Interviewer: What is the target, and which part of it matters here?

Designer: It is a leucine rich repeat variant protein from Bifidobacterium myosotis, or possibly one domain of it. The site spans several helices and a loop at the C-terminus. All structures and shifts in binding come from computation, not measurement.

Interviewer: The target sequence is: MDDWYARLTALEGGDVGPTDAAFDRSGVVRARAASMPGLPRAVVARLADDPDVNVRCRVARRPDLSEAILDDLAWDESPAVRRVVAARTDLPARAVERLRCDVDADVLDAIGEPFRAAAIRALDVPVDPRAGERRWPF

The starting minibinder, 63 residues long, is: MTEHDREKFDDNIDLLRIVKRIQGPEAAARLAERIRAHVRRLPEITPEEQEEALRRIDEVLAQ

Predicted complex (target, then binder):
């Protein structure tokens, strides 16, 4: 049985440091570590590439991210991560350019592309059963 | 090698040192192979930069 709750409790109580917890087998423990101060930049970079989307979201909220990490997170496969990145005010130009061309409407809202966001949402209009079998492409 | 690639590589070298300390030499060797594979795929890396990058990985593992 994986006892991640005990390890999370140890982390929050200070018995385990966030650097060690960042290598935990549980994404719950790694996500908590990702939100804590005192992580080496190299460990933050590893957590930015974590398989667990919740870990990457926690990394995306950190105030101490390098431009390289921000740029990588702007290309994250998950729109949840990209939404967090798009809301930041410290993005490098490359990340801004990427996010302004996103396909996710909430990302587009966050990066200041409300007309593109509205256009994306308009294509999700419910299909009229009598309108035939096709929808016009975007 | 782009600035982005260099920063990412330097982070991976630091991570390799940390992994070796926390998880041991076998875990470090596995991570090193992943880093080497990435370095070999970099589109804007010169042969001289690649050789140096691979040497730096070997140095960490040897320590």
């Amino acid at each position: 049985m994986d006892d991640w709750y005990a390890r999370l409790t140890a982390l929050e109580g200070g018995d385990v440091g966030p650097t060690d917890a960042a290598f935990d087998r549980s994404g719950v423990v790694r996500a908590r570590a990702a939100s804590m101060p005192g992580l080496p930049r190299a460990v933050v970079a590893r957590l930015a590439d974590d398989p667990d989307v919740n870990v990457r979201c926690r990394v995306a909220r950190r105030p101490d991210l390098s431009e390289a990490i921000l740029d990588d997170l702007a290309w994250d496969e998950s729109p949840a991560v990209r939404r967090v990145v798009a809301a930041r005010t410290d993005l490098p130009a490359r990340a801004v350019e990427r996010l302004r061309c996103d396909v996710d409407a909430d990302v587009l809202d966050a990066i200041g592309e409300p007309f593109r966001a509205a256009a994306i949402r308009a294509l999700d209009v419910p299909v009229d059963p009598r309108a035939g079998e096709r929808r016009w492409p975007f | 090698m782009t600035e982005h690639d260099r920063e990412k590589f330097d982070d991976n070298i630091d991570l390799l040192r940390i992994v070796k300390r926390i998880q041991g030499p076998e875990a470090a060797a596995r991570l090193a192979e992943r880093i080497r594979a990435h370095v070999r795929r970099l589109p804007e890396i010169t042969p001289e930069e690649q050789e140096e990058a691979l040497r730096r990985i070997d140095e960490v593992l040897a320590q």

Round one makes the binder mutation Asp11Lys, in helix 1. What happens?

Designer: The starting design has no reliable placement on the target, so Asp11 has no assignable partner. The mutant is a poorer predicted binder. It does not settle either, so contacts cannot explain the drop, and the start remains the current lead.

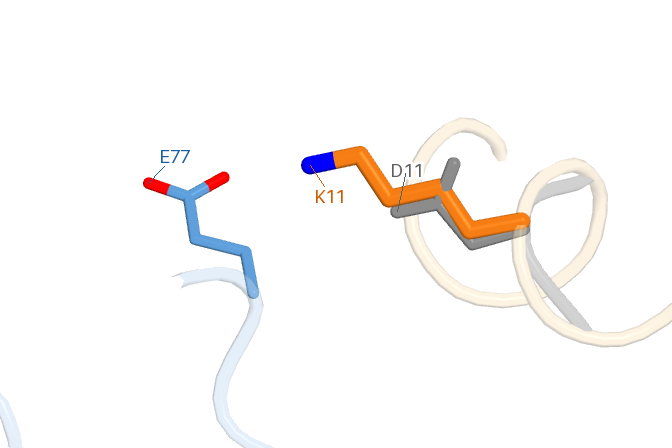
Asp11Lys near target Glu77, with the old binder overlaid on the new pose, the old side chain gray, the new one orange and the target residue blue. Dashes in these pictures mark polar contacts in a single prediction; some don't hold up in repeat predictions, and the text doesn't count them.

Interviewer: What about Lys8Arg, in the same helix?

Designer: Lys8 likewise has no defined contacts. This is a far better predicted binder and becomes the current lead. Arg8 forms salt bridges with target Asp49 and Asp72, hydrogen-bonds to the Ala45 backbone, and lies against Ala68 and Trp136. Its broad guanidinium group probably spans the two acids better than lysine's amine can.

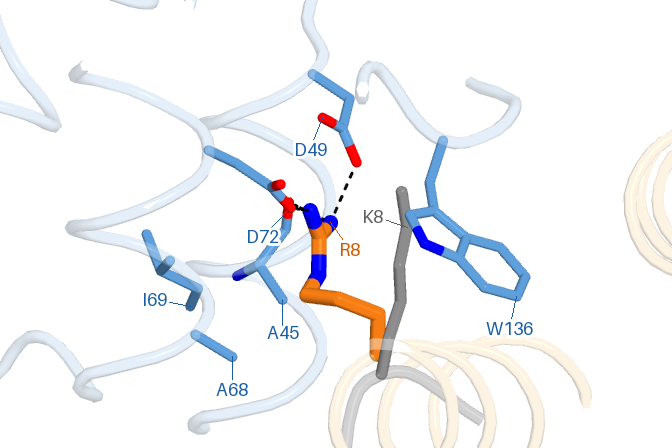
Lys8Arg with target Ala45, Asp49, Ala68, Asp72 and Trp136.

Interviewer: Round three is Leu42Ile, in a binder loop.

Designer: Leu42 has no consistent target contact at this stage. The variant is about as good a predicted binder, so leucine stays. Ile42 reaches target Trp136, apparently to little effect.

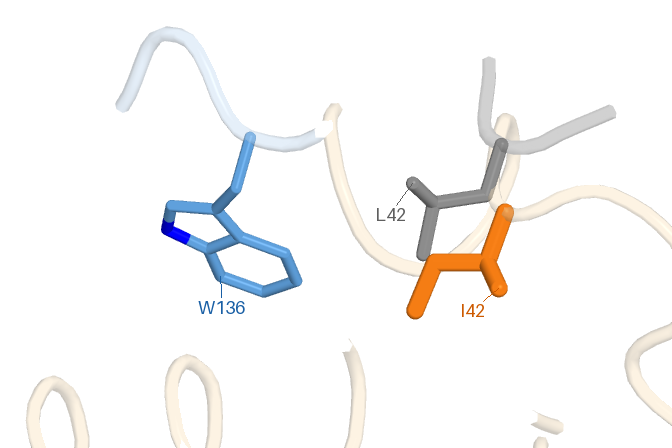
Leu42Ile beside target Trp136.

Interviewer: And Asp5His + Ile18Val, both in helix 1?

Designer: Asp5 grazes target Trp136, while Ile18 rests on target Phe23, Pro40 and Val43. The pair gives a much poorer predicted binder, with no dependable placement. Valine may underfill that hydrophobic patch, though His5 could also be responsible.

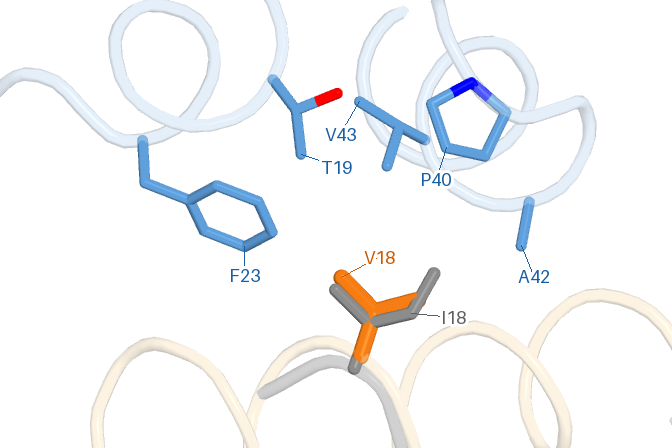
Ile18Val with target Phe23, Pro40 and Val43.

Interviewer: How does Ile35Leu + Leu54Phe fare?

Designer: Ile35, in helix 2, only brushes target Pro137, and Leu54, in helix 3, has no lasting target contact. The result is a better predicted binder, and both mutations join the current lead. Leu35 sits against target Trp136 and Pro137, while Phe54 stays off the interface. Binder His4, Arg8 and Ile22 gain contacts with target Arg134, Ile69 and Phe23 respectively, though His4 loses its packing against Asp72. Leucine's shape may suit the target loop better, but neither mutation is tested alone.

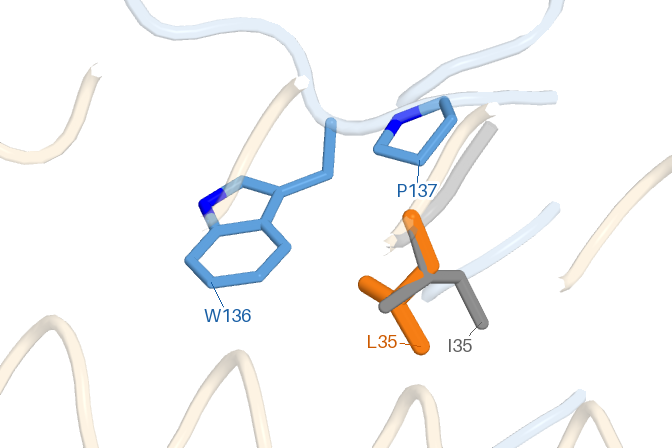
Ile35Leu with target Trp136 and Pro137.

Interviewer: Round six brings Asp14Ile + Leu31Asn.

Designer: Asp14, in helix 1, skims target Ala42, and Leu31, in helix 2, leans on target Pro137. This variant is a far poorer predicted binder. Binder Ile14 and Asp11 now meet Ala42, but Asn31 lets go of Pro137, and binder Arg34 loses its hydrogen bond to the target's Phe138 backbone. A short, polar asparagine may cover proline badly, although Ile14 may share the blame.

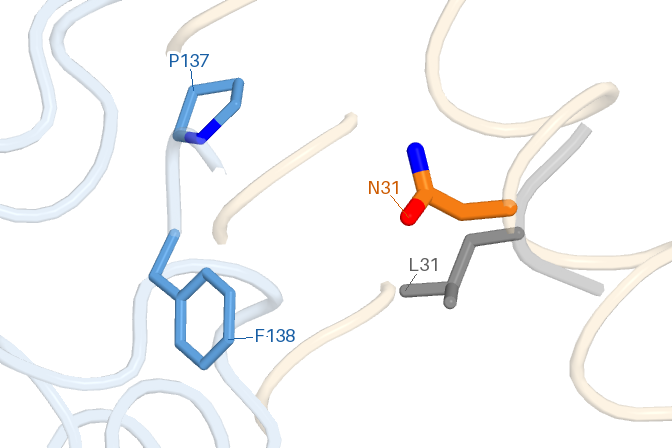
Leu31Asn with target Pro137 and Phe138.

Interviewer: What comes of His4Phe + Leu42Val?

Designer: His4, in helix 1, hydrogen-bonds to target Asp72, Arg134 and the Ala68 backbone. Leu42 by now touches target Trp136. Replacing both yields a much poorer predicted binder. The pose shifts, neither new residue holds a contact, and binder Arg8 loses its salt bridge to target Asp49. Phenylalanine cannot make histidine's hydrogen bonds and valine has less reach, so either could contribute.

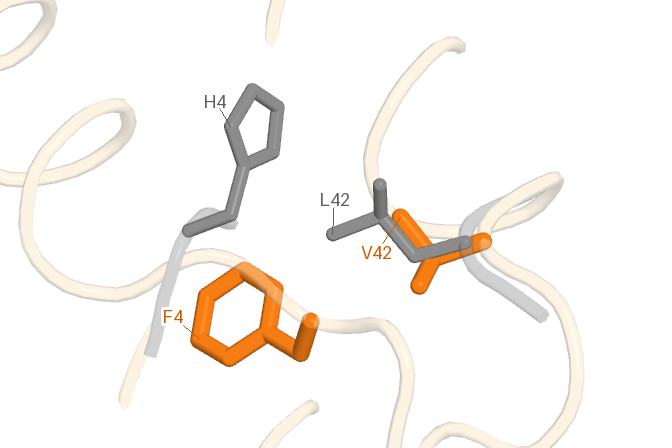
His4Phe + Leu42Val, with the old binder overlaid on the new pose.

Interviewer: Next is Asp11Gln + Val19Tyr, along helix 1.

Designer: Asp11 forms a salt bridge with target Arg41 and touches Ala45, while Val19 meets target Phe23. The mutant is a far poorer predicted binder. Gln11 keeps only Ala45, and Tyr19 still contacts Phe23. Losing the charge pair is a plausible cause, though tyrosine's bulk may matter too.

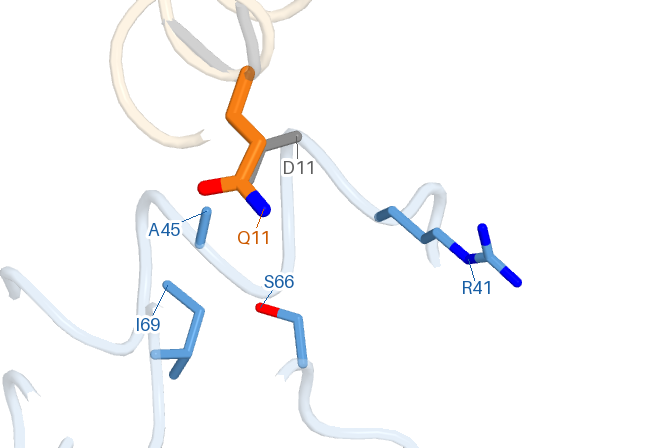
Asp11Gln with target Arg41, Ala45, Ser66 and Ile69.

Interviewer: And Asp5Tyr + Ile22Trp, near opposite ends of that helix?

Designer: Asp5 just reaches target Trp136, and Ile22 lies on target Phe23. Together the mutations make a much poorer predicted binder. Tyr5 settles against Trp136, but Trp22 finds no stable partner, and binder His4 loses hydrogen bonds to target Ala68 and Arg134. The large rings may unseat the helix, despite some new contacts elsewhere.

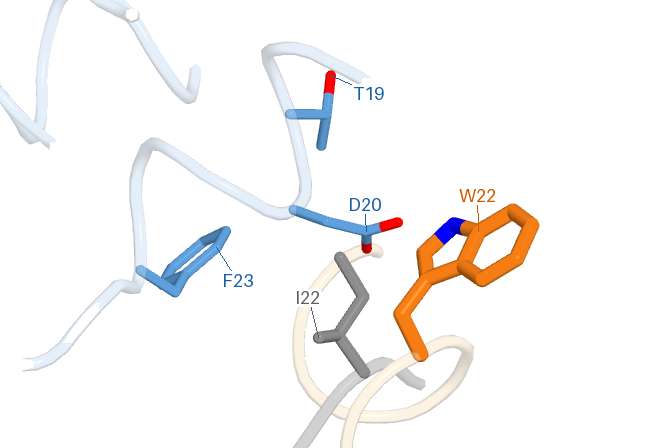
Ile22Trp with target Thr19, Asp20 and Phe23.

Interviewer: Round ten is Leu31His.

Designer: Leu31 rests against target Pro137. With histidine, the design is a better predicted binder and becomes the current lead. His31 keeps that contact, which Asn31 did not, perhaps because a flat ring suits proline. The contacts do not explain the gain, however: binder His4 loses target Arg134, and binder Leu15 loses target Phe23.

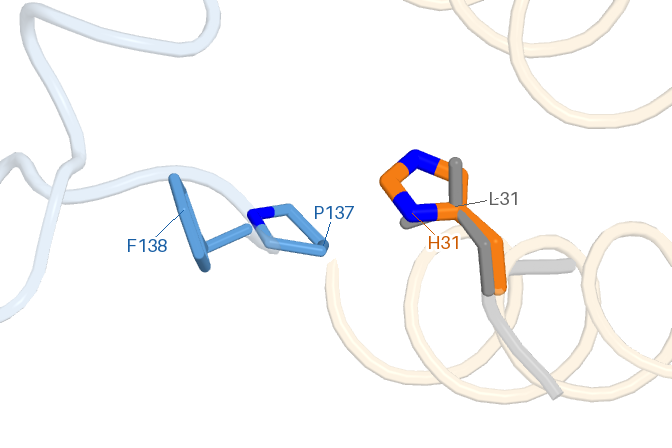
Leu31His with target Pro137 and Phe138.

Interviewer: What does Asp11Ala + Leu35Trp do?

Designer: Asp11 pairs with target Arg41, and Leu35 covers target Trp136 and Pro137. The outcome is a far poorer predicted binder that cannot be placed with confidence. Alanine removes the charge and tryptophan may crowd the loop, but their effects cannot be separated.

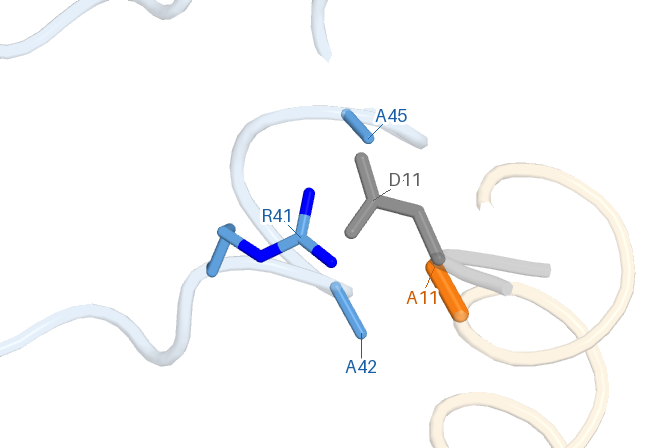
Asp11Ala with target Arg41, Ala42 and Ala45.

Interviewer: How about Phe9Trp + Arg34Leu?

Designer: Phe9, in helix 1, touches target Trp136. Arg34, in helix 2, lies along target Pro137 and hydrogen-bonds to the Phe138 backbone. This is a much poorer predicted binder. Trp9 keeps its partner and Leu34 touches Phe138, but the hydrogen bond is gone, and binder positions 31, 34 and 35 all leave Pro137. Either mutation may be loosening helix 2 from the loop.

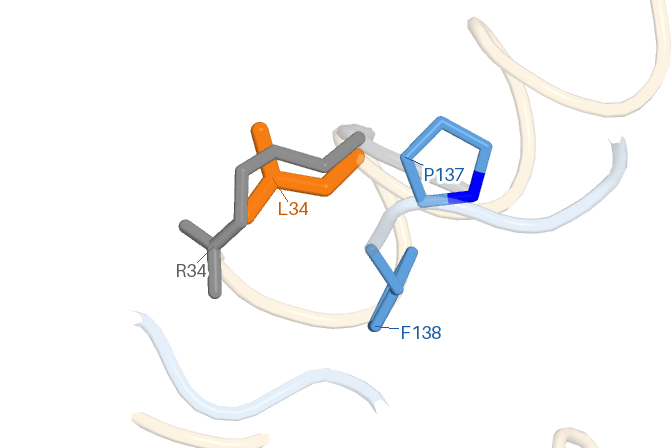
Arg34Leu with target Pro137 and Phe138.

Interviewer: Round thirteen repeats Asp11Lys, now on the current lead.

Designer: Here Asp11 has its salt bridge to target Arg41 and its contact with Ala45. Lysine makes the design a far poorer predicted binder, without a trustworthy pose. It probably turns attraction to Arg41 into repulsion, which fits the setbacks in every variant lacking this aspartate.

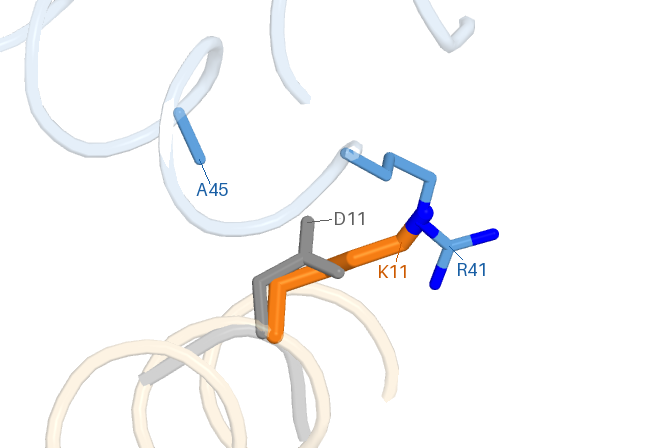
Asp11Lys overlaid on the earlier design's pose, with target Arg41 and Ala45.

Interviewer: And Arg8Met?

Designer: Arg8 bridges target Asp49 and Asp72 and nestles against Ala68, Ile69 and Trp136. The methionine version is a much poorer predicted binder. Met8 touches target Trp136 and Phe138 but cannot form salt bridges, suggesting that hydrophobic contact is no substitute here.

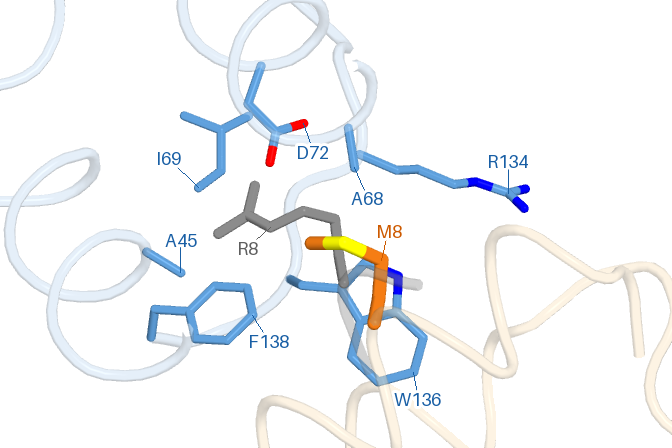
Arg8Met with target Ala68, Ile69, Asp72, Trp136 and Phe138.

Interviewer: What follows from Leu15Phe + Ile18Val, in helix 1?

Designer: Leu15 contacts target Arg46, and Ile18 contacts target Phe23 and Val43. The variant is a poorer predicted binder. Phe15 adds target Phe23 and Ala42, and Val18 keeps its partners, but binder His31 slips off target Pro137. The cause is unclear, though the altered side chain sizes may disturb the fit.

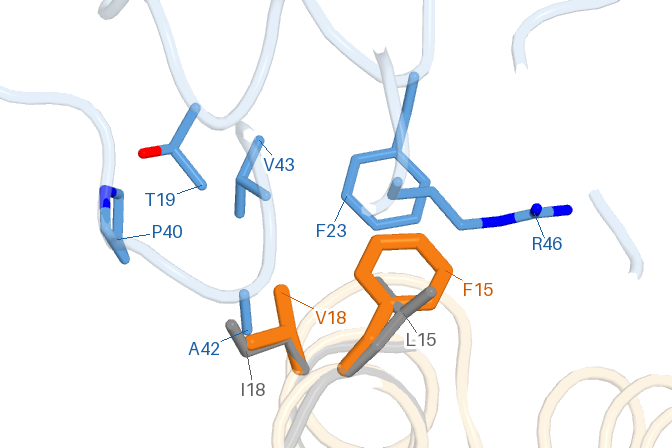
Leu15Phe + Ile18Val with target Phe23, Ala42, Val43 and Arg46.

Interviewer: Round sixteen is Asn12Ile, also in helix 1.

Designer: Asn12 makes only glancing contact with target Trp136 and Pro137. Isoleucine gives a far poorer predicted binder. Ile12 presses on Trp136, while binder His31, Arg34 and Leu35 all lose Pro137. The branched side chain may push the target loop away from helix 2.

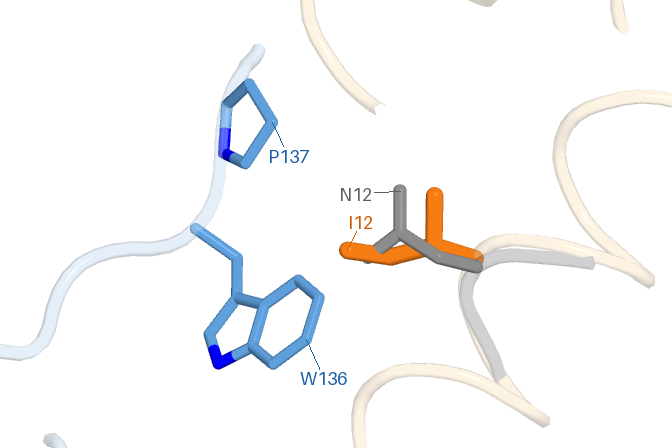
Asn12Ile with target Trp136 and Pro137.

Interviewer: What about Phe9Leu?

Designer: Phe9 sits against target Trp136. The mutant is a comparable predicted binder, so the current lead keeps phenylalanine. Leu9 makes the same contact, and a few others appear elsewhere. An aromatic ring seems optional here.

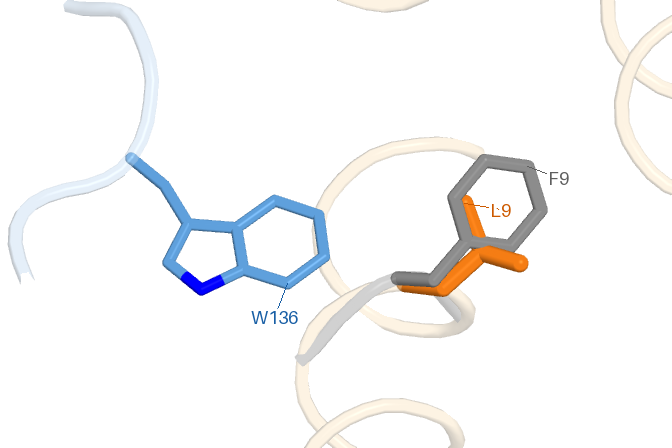
Phe9Leu beside target Trp136.

Interviewer: And Arg8Pro + Ile22Asn?

Designer: Arg8 holds target Asp49 and Asp72, and Ile22 covers target Phe23. This pair produces a much poorer predicted binder with no settled pose. Proline removes the charge and may distort helix 1, while polar asparagine probably suits Phe23 less well.

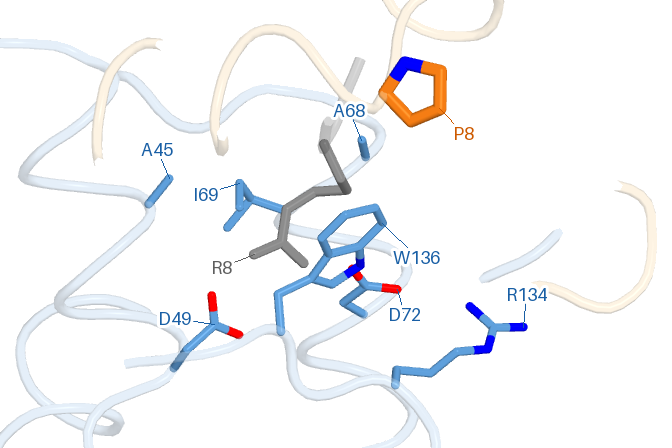
Arg8Pro overlaid on the earlier design's pose, with target Asp49, Asp72 and Trp136.

Interviewer: Which design comes out best overall?

Designer: The one carrying Lys8Arg + Leu31His + Ile35Leu + Leu54Phe. It is a far better predicted binder than the start, with a confidently modelled interface. Its sequence is: MTEHDRERFDDNIDLLRIVKRIQGPEAAARHAERLRAHVRRLPEITPEEQEEAFRRIDEVLAQ

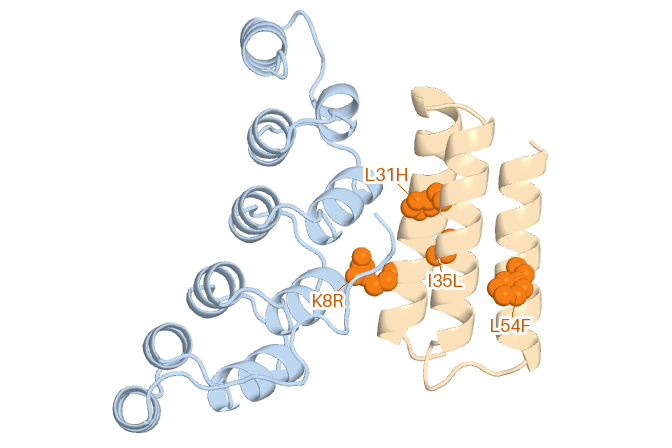
The final complex, with the target pale blue, the binder pale orange and the side chains that differ from the start as orange spheres.

Interviewer: So what does this target want from a binder?

Designer: The predictions favor matched charges on helix 1: arginine at position 8 for target Asp49 and Asp72, and aspartate at 11 for target Arg41. Nearby, binder His4 supplies hydrogen bonds to target Ala68 and Asp72. Farther along, the aliphatic binder residues Ile18, Val19 and Ile22 gather around target Phe23.

They also favor close cover of target Trp136 and Pro137, with phenylalanine or leucine at binder position 9 and histidine at 31. Binder Arg34, Leu35, His38 and Leu42 complete that surface, though their individual worth is less certain.

They disfavor removing the charge at 8 or 11, placing isoleucine at 12, and changes that draw helix 2 off target Pro137. Extra hydrophobic contacts generally fail to make up for those losses.